# Antibody Fv variants against an Xre family transcriptional regulator

The target is a DNA-binding Xre family transcriptional regulator from Weeksellaceae.

Target sequence: MEILRIKEVAKLKGYSLEDISSKLGISYVALYKKLKTAKLDTLKEIAEILQCDIHELLEPGSQYAHFYDPKTEEWLGIRKR

Starting Fv, with VH and VL each numbered sequentially: VH: QVQLQESGPGLVKPSETLSLTCTVSGFSISRNFWHWVRQAPGKGLEWLGVINGNGNKNYNTPFTSRLTISVDTSKNQFSLKLSSVTAADTAVYYCARGGFDYFRHWGQGTLVTVSS VL: EIVLTQSPDFQSVTPKEKVTITCRASQSVSDNLHWYQQKPDQSPKLLIKHVSELVSGIPSRFSGSGSGTDFTLTINSLEAEDAATYYCQQGYNMQATFGQGTKLEIK

A model of the two together, with the target as the first chain:
């Protein structure tokens, strides 16, 4: 029941959660706690580390999906199914 | 249609600095990861380092003292400088786009020869 | 440093035959193992990502398998255009390395 898809987006970029915590200068455990009640400023920092749009980090509702270009692998946005 | 093209001098004297630029088209440099990879004649591929659109870098460990990668978002370019070159630095140099897993897009490569 | 060792270094192959190339990592790279084709005077071309995922536009005769430390690239029915050097690559822990390459020639 997650609102965030940080681990999934990190994997698409070749990052682990440990890599993110290292770039933030915090422990993995501290990152895990931050993600449970993440502030928007934290999400902005993670988006900059992953070089992605902050919206890419959100789990869509069941009516929506994330779309990626199969040739460029660029994130195209969230669209209704 | 993502395109990457390397440019710079093809001949560099020993002890000098090798300098290359990669021009990117079809994609904004500001939200991606940009790599340099090289290949010595008759040898395999060697990853040198990466820079993102914000200027954050990660270098292959043996190159940390000689390598500088930089980005110019206004020109949609990133660059490589390798100092104190020797004949061992003679190679085809590639720029590439990808994450920290695989490299999806590659430039054509440019041969740089280190010779007196 | 994670060392990738390919086998064989060189192979001469008859068209239509099945070809296998192996890549062994000095330690586990999980599924962060990818395959490239490089023809003379060309840049590398990504064939397979994450062990077995065929890249868009790559012919289905190419496939990959393996896990952990032992990986295989397979060409099920070799075409003349497949004469090239093949590389495996890993990117674990934000440090990329390549195998030494396997050169395929047509008999």
């Amino acid at each position: 029941m997650e609102i965030l898809r940080i681990k999934e987006v990190a994997k698409l970029k070749g990052y682990s959660l440990e890599d993110i915590s290292s770039k933030l200068g915090i422990s993995y455990v501290a990152l895990y706690k931050k993600l449970k009640t993440a502030k928007l400023d934290t999400l902005k920092e993670i988006a900059e580390i992953l070089q992605c749009d902050i919206h890419e980090l959100l789990e869509p509702g069941s009516q929506y999906a994330h779309f990626y270009d199969p040739k460029t692998e660029e994130w195209l946005g969230i669209r209704k199914r | 249609q993502v395109q990457l093209q390397e440019s710079g001098p093809g001949l560099v004297k020993p002890s000098e600095t090798l300098s290359l630029t990669c021009t990117v088209s079809g994609f904004s440099i500001s939200r991606n990861f940009w790599h340099w990879v090289r290949q010595a004649p008759g040898k395999g591929l060697e990853w040198l380092g990466v820079i993102n659109g914000n200027g954050n870098k990660n270098y292959n460990t043996p190159f940390t003292s000689r390598l500088t990668i930089s980005v110019d978002t206004s020109k949609n370019q990133f660059s490589l400088k390798l100092s104190s070159v020797t004949a061992a630095d003679t190679a085809v140099y590639y720029c590439a786009r990808g994450g920290f897993d695989y490299f999806r897009h590659w430039g054509q490569g440019t041969l740089v020869t280190v010779s007196s | 440093e994670i060392v990738l060792t390919q086998s064989p270094d060189f192979q001469s192959v008859t068209p239509k035959e099945k070809v296998t190339i192996t890549c062994r990592a000095s330690q586990s790279v999980s599924d962060n193992l990818h395959w490239y084709q490089q023809k003379p005077d060309q840049s590398p071309k990504l064939l397979i990502k994450h062990v077995s995922e065929l890249v868009s536009g790559i012919p289905s005769r190419f496939s990959g398998s393996g896990s952990g430390t032992d990986f295989t690239l397979t060409i099920n029915s070799l075409e003349a255009e497949d004469a090239a050097t093949y590389y495996c690559q890993q990117g674990y822990n934000m440090q990329a390395t390549f195998g030494q390459g396997t050169k395929l020639e047509i008999k």

Every structure and binding outcome described here is a computational prediction, not a measurement.

1. Phenylalanine in place of VH Arg104, with arginine in place of VL Met94, gives a poorer predicted binder than the starting design, which stays the parent. In the parent, VH Arg104 hydrogen-bonds to the backbone of target Lys71, and VL Met94 lies against target Tyr15, Asp19 and Lys23. The variant cannot be placed reliably on the target, so its contacts offer no explanation.

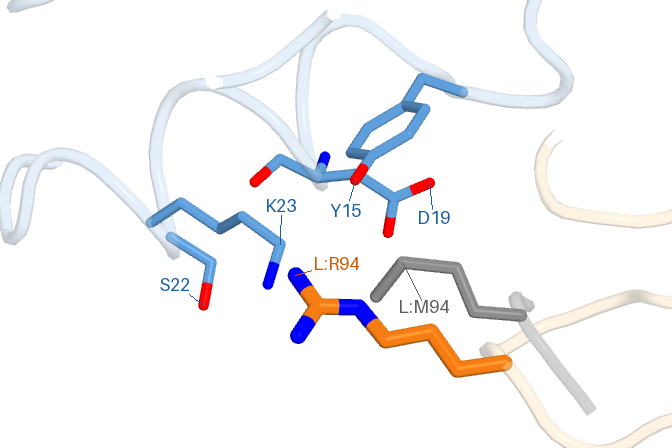
Arginine (orange) in place of VL Met94 (gray), with target Tyr15, Asp19 and Lys23 (blue). Dashes in these pictures mark polar contacts in a single prediction; some don't hold up in repeat predictions, and the text doesn't count them.

2. With threonine in place of VH Phe27 and glutamate in place of VH Asn54, the Fv is a poorer predicted binder. VH Phe27 rests on target Thr72 and Glu74, while VH Asn54 grazes target Glu48 and Gln51. A carboxylate near Glu48 might be repelled, but the modelled complex is too uncertain to tell.

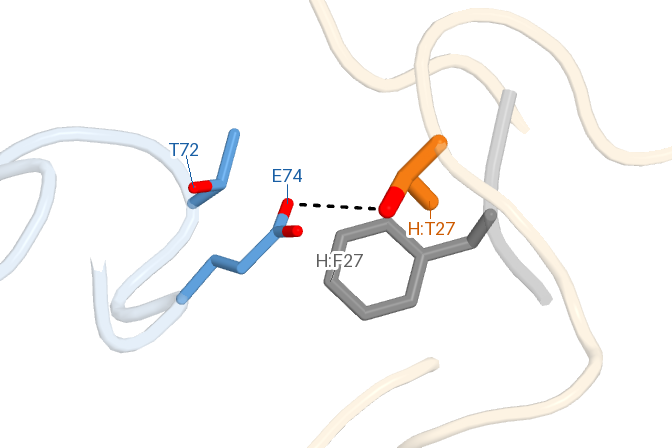
Threonine in place of VH Phe27, beside target Thr72 and Glu74.

3. Asparagine in place of VH Gly53 makes a poorer predicted binder. The glycine backbone hydrogen-bonds to target Gln51, an approach that may leave little room for a side chain. The variant has no dependable docking arrangement to confirm this.

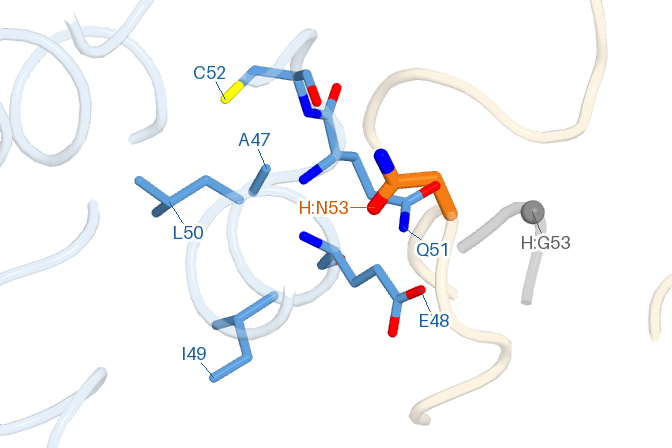
Asparagine in place of VH Gly53, overlaid on the parent's pose, with target Ala47 through Cys52.

4. Alanine in place of VH Phe100 yields a far better predicted binder, which becomes the parent. Alanine keeps the main-chain hydrogen bond with target Lys13 and the contact with Tyr15, though not the one with Gly14. Elsewhere, VH Asn56 and Asn58 gain hydrogen bonds to target Lys23. A backbone bond needs no ring, and removing the bulk probably lets the Fv settle more comfortably.

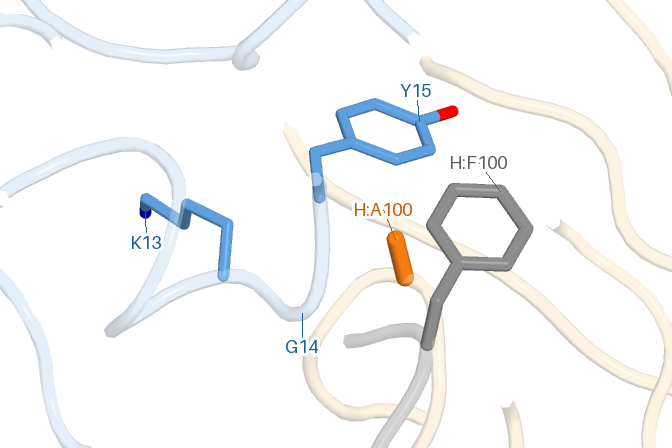
Alanine in place of VH Phe100, with target Lys13, Gly14 and Tyr15.

5. This step puts valine in place of VH Arg31 and phenylalanine in place of VL Ser56, and the result is a far poorer predicted binder. The arginine forms a salt bridge with target Asp53 and lies along Gln51 and Cys52, whereas the short, uncharged valine only brushes Gln51. VL Phe56 keeps the contact with target Pro70 and adds Lys71. The lost salt bridge is a plausible cause, although neither substitution is tested alone.

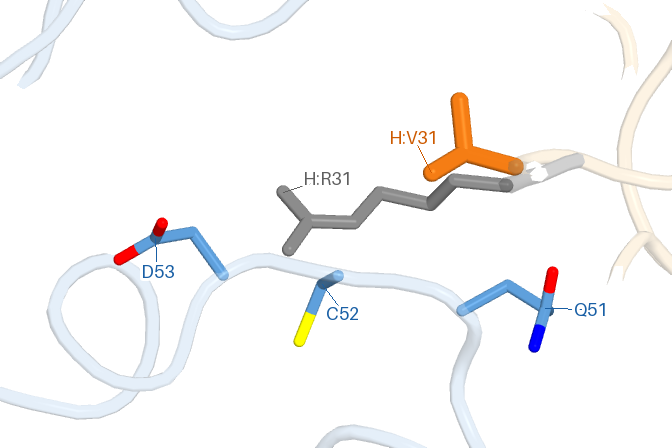
Valine in place of VH Arg31, near target Gln51, Cys52 and Asp53.

6. Aspartate in place of VL His50 and histidine in place of VL Met94 produce a much poorer predicted binder. VL His50 hydrogen-bonds to the backbone of target Lys11 and touches Leu12, but aspartate scarcely reaches Lys11. VL His94 gains a hydrogen bond to target Asp19 and loses contact with Lys23, as does VH Asn56. The new bond apparently does not offset these losses.

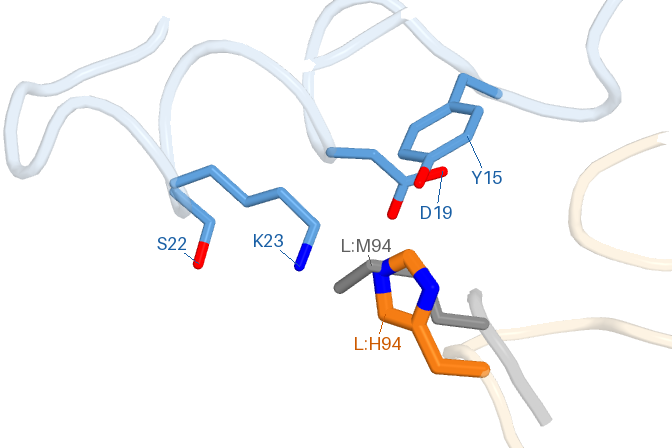
Histidine in place of VL Met94, with target Tyr15, Asp19 and Lys23.

7. With glutamine in place of VH Gly53, the design is a far poorer predicted binder. No trustworthy complex emerges, so the fate of the backbone bond to target Gln51 is unknown. Together with step 3, this suggests that the loop needs glycine's small size or conformational freedom.

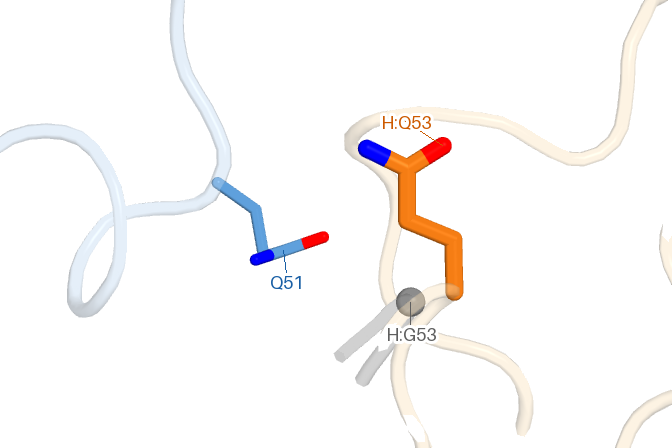
Glutamine in place of VH Gly53, beside target Gln51.

8. Arginine in place of VH Tyr102, together with lysine in place of VL Tyr92, gives a better predicted binder, and both are carried forward. The tyrosine at VH 102 hydrogen-bonds to target Glu73; arginine makes a salt bridge there and also bonds to the backbone of target Leu12. VH Asn56 and Asn58 lose their bonds to target Lys23. Neither residue at VL 92 touches the target consistently, so the arginine is the likelier contributor, though it is not isolated.

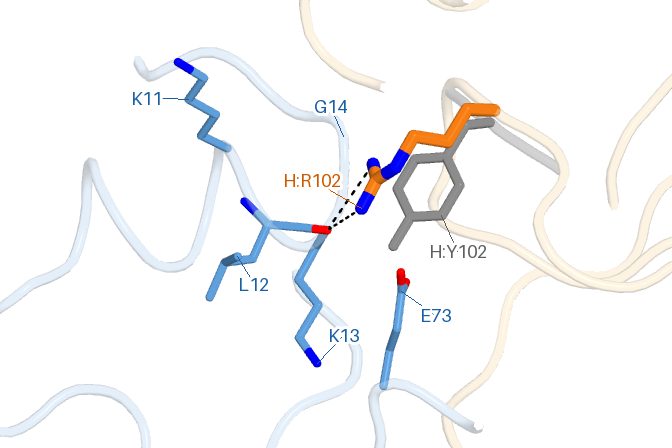
Arginine in place of VH Tyr102, with target Lys11 through Gly14 and Glu73.

9. Serine in place of VH Arg97 leaves a far poorer predicted binder. Arginine reaches the backbone of target Thr72 with a hydrogen bond, while serine makes no lasting contact. VH Arg31 also loses target Gln51, and VH Ala100 loses target Gly14, which suggests that the long side chain helps position the wider interface.

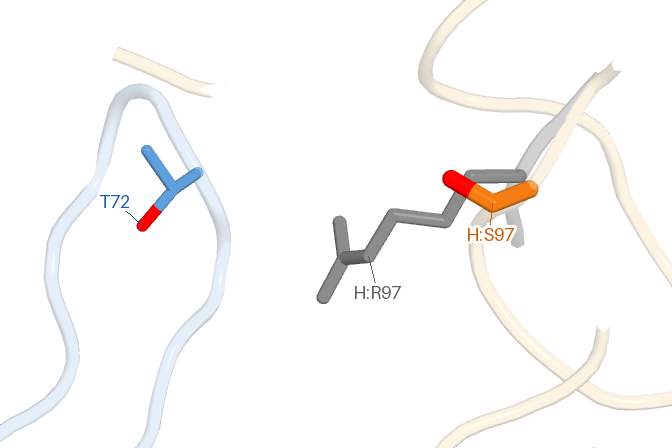
Serine in place of VH Arg97, with target Thr72.

10. The variant with glutamine in place of VH Asn32 and glutamate in place of VL His50 is a much poorer predicted binder. Either residue at VH 32 only skims target Gln51. VL Glu50 adds a salt bridge with target Lys11, but VH Arg102 loses its bridge to target Glu73 and VH Ala100 leaves target Gly14. The new charge may disturb the existing pairing, although the VH substitution could also be responsible.

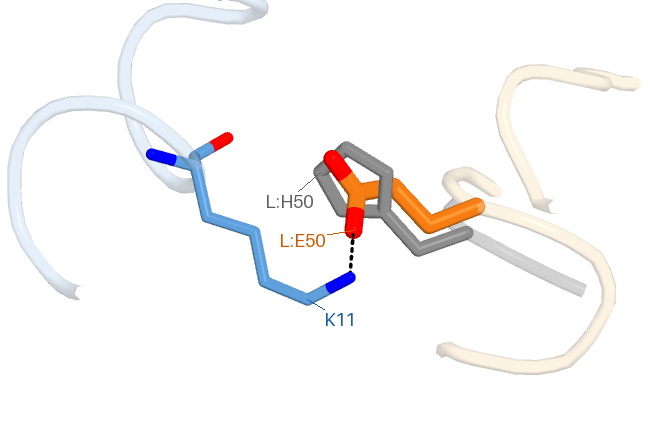
Glutamate in place of VL His50, beside target Lys11.

11. Histidine in place of VH Asn32 and leucine in place of VH Ala100 make a far poorer predicted binder. Local contacts do not explain it: histidine still grazes target Gln51, and leucine keeps alanine's contacts with target Lys13, Gly14 and Tyr15. However, VH Arg31 loses its hold on target Gln51 and its salt bridge with Asp53. Extra bulk at either site may displace it.

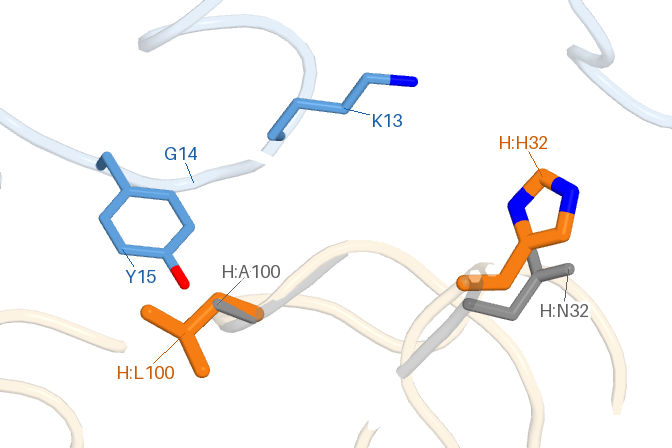
Leucine in place of VH Ala100 and histidine in place of VH Asn32, with target Lys13, Gly14 and Tyr15.

12. Putting histidine in place of VH Phe27 and tyrosine in place of VH Arg104 results in a much poorer predicted binder. Histidine preserves the contact with target Glu74. Tyrosine trades a salt bridge with target Glu73 for a hydrogen bond and drops the bond to the Lys71 backbone. VH His105 loses its own bond to that backbone, and VH Arg31 leaves target Gln51, so the cost may lie in a broader shift.

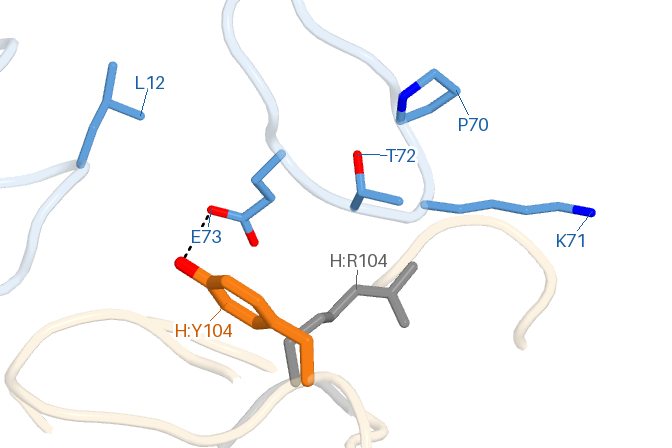
Tyrosine in place of VH Arg104, near target Leu12 and Pro70 through Glu73.

13. With arginine in place of VH Asn52 and glycine in place of VH Asn54, the Fv is a far poorer predicted binder. Arginine stays against target Gln51 and adds hydrogen bonds to the backbone of Glu48 and Ile49. Glycine gives up the bond from VH Asn54 to target Glu48, and VH Arg31 again loses target Gln51. The added contacts seem to be worth less than those that disappear.

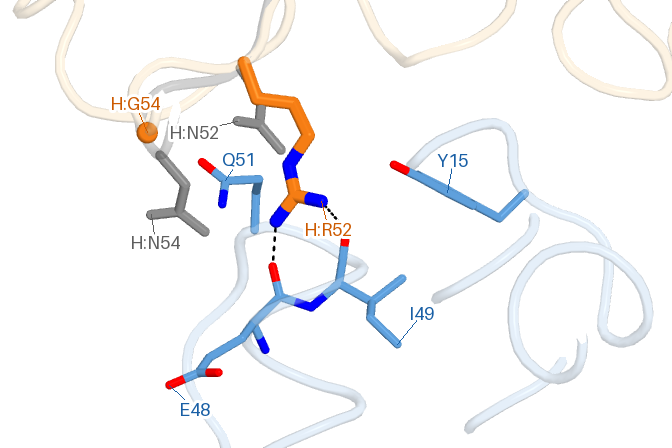
Arginine in place of VH Asn52 and glycine in place of VH Asn54, with target Glu48, Ile49 and Gln51.

14. Asparagine in place of VH Asp101 and leucine in place of VH Arg104 give a better predicted binder, the new parent. Asparagine touches target Gly14 just as aspartate does. Leucine forgoes arginine's bonds to target Lys71 and Glu73 and nestles against Thr72 and Glu73. VH Asn56 and Asn58 regain their hydrogen bonds to target Lys23. With VH Arg102 and VL Lys49 already paired to target Glu73, another positive charge may be unnecessary, but the two substitutions cannot be credited separately.

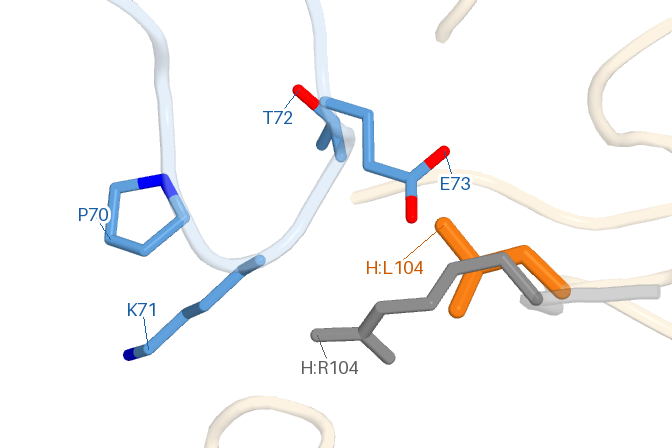
Leucine in place of VH Arg104, with target Pro70 through Glu73.

15. This step places methionine in place of VH Phe33 and proline in place of VH Asn52, making a poorer predicted binder. The phenylalanine ring sits against target Tyr15, Leu50 and Gln51, whereas methionine only brushes Tyr15 and Gln51. Proline keeps the Gln51 contact and VH Asn54 gains one, but VH Asn56 loses target Lys23. Looser packing without the ring and a loop reshaped by proline are both possible causes.

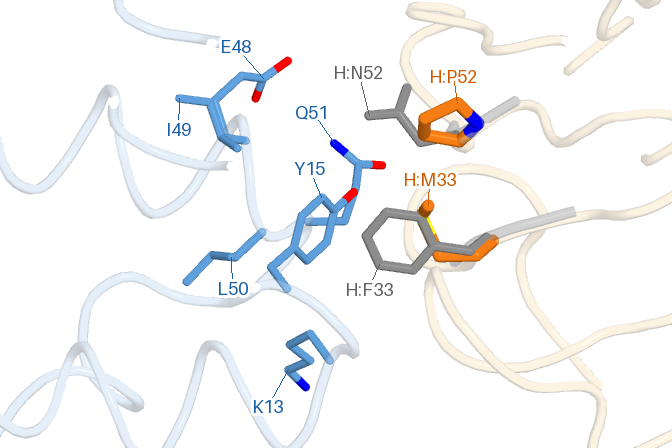
Methionine in place of VH Phe33 and proline in place of VH Asn52, with target Tyr15, Leu50 and Gln51.

16. Serine in place of VH Phe27 gives about as good a predicted binder as the parent, which is retained. The ring's contacts with target Thr72 and Glu74 give way to a hydrogen bond with Glu74, which also gains a salt bridge from VH Arg97. Polar contacts appear able to compensate for the ring here.

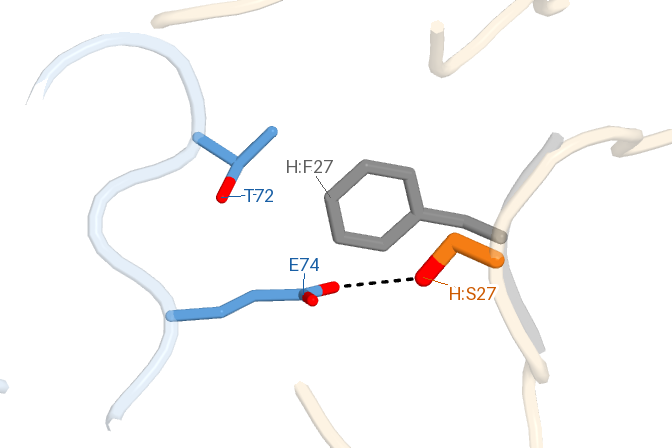
Serine in place of VH Phe27, beside target Thr72 and Glu74.

The best design is the one from step 14, a far better predicted binder than the start. It carries VH Ala100, Asn101, Arg102 and Leu104, along with VL Lys92.

Final Fv: VH: QVQLQESGPGLVKPSETLSLTCTVSGFSISRNFWHWVRQAPGKGLEWLGVINGNGNKNYNTPFTSRLTISVDTSKNQFSLKLSSVTAADTAVYYCARGGANRFLHWGQGTLVTVSS VL: EIVLTQSPDFQSVTPKEKVTITCRASQSVSDNLHWYQQKPDQSPKLLIKHVSELVSGIPSRFSGSGSGTDFTLTINSLEAEDAATYYCQQGKNMQATFGQGTKLEIK

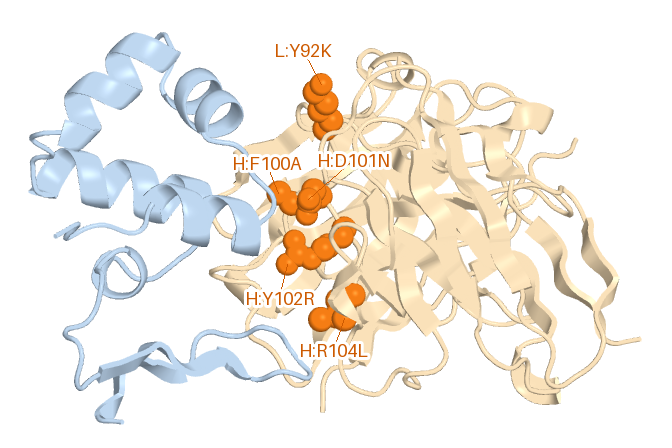
The final complex, with the target pale blue, the Fv pale orange and side chains that differ from the start as orange spheres.

Against this target, the predictions favor a small side chain at VH 100, whose backbone bonds to target Lys13, glycine at VH 53 beside target Gln51, and arginine at VH 97 to reach the backbone of target Thr72. Single substitutions support each of these, and show that VH 27 accepts either phenylalanine or serine.

Paired substitutions give less certain guidance. They favor arginines at VH 31 and VH 102, facing target Asp53 and Glu73, and an aromatic ring at VH 33 against target Tyr15 and Leu50. With VH Arg102 present, leucine suits VH 104 alongside asparagine at VH 101. On VL, the favored design keeps Asp31 and His50 at target Lys11, Lys49 at target Glu73, and Met94 against target Tyr15.

The predictions argue against enlarging VH 53 or VH 100, shortening VH Arg97 and, more tentatively, shortening VH Arg31 or placing an acid at VL 50. A new hydrogen bond or salt bridge is best judged together with what the rest of the interface loses.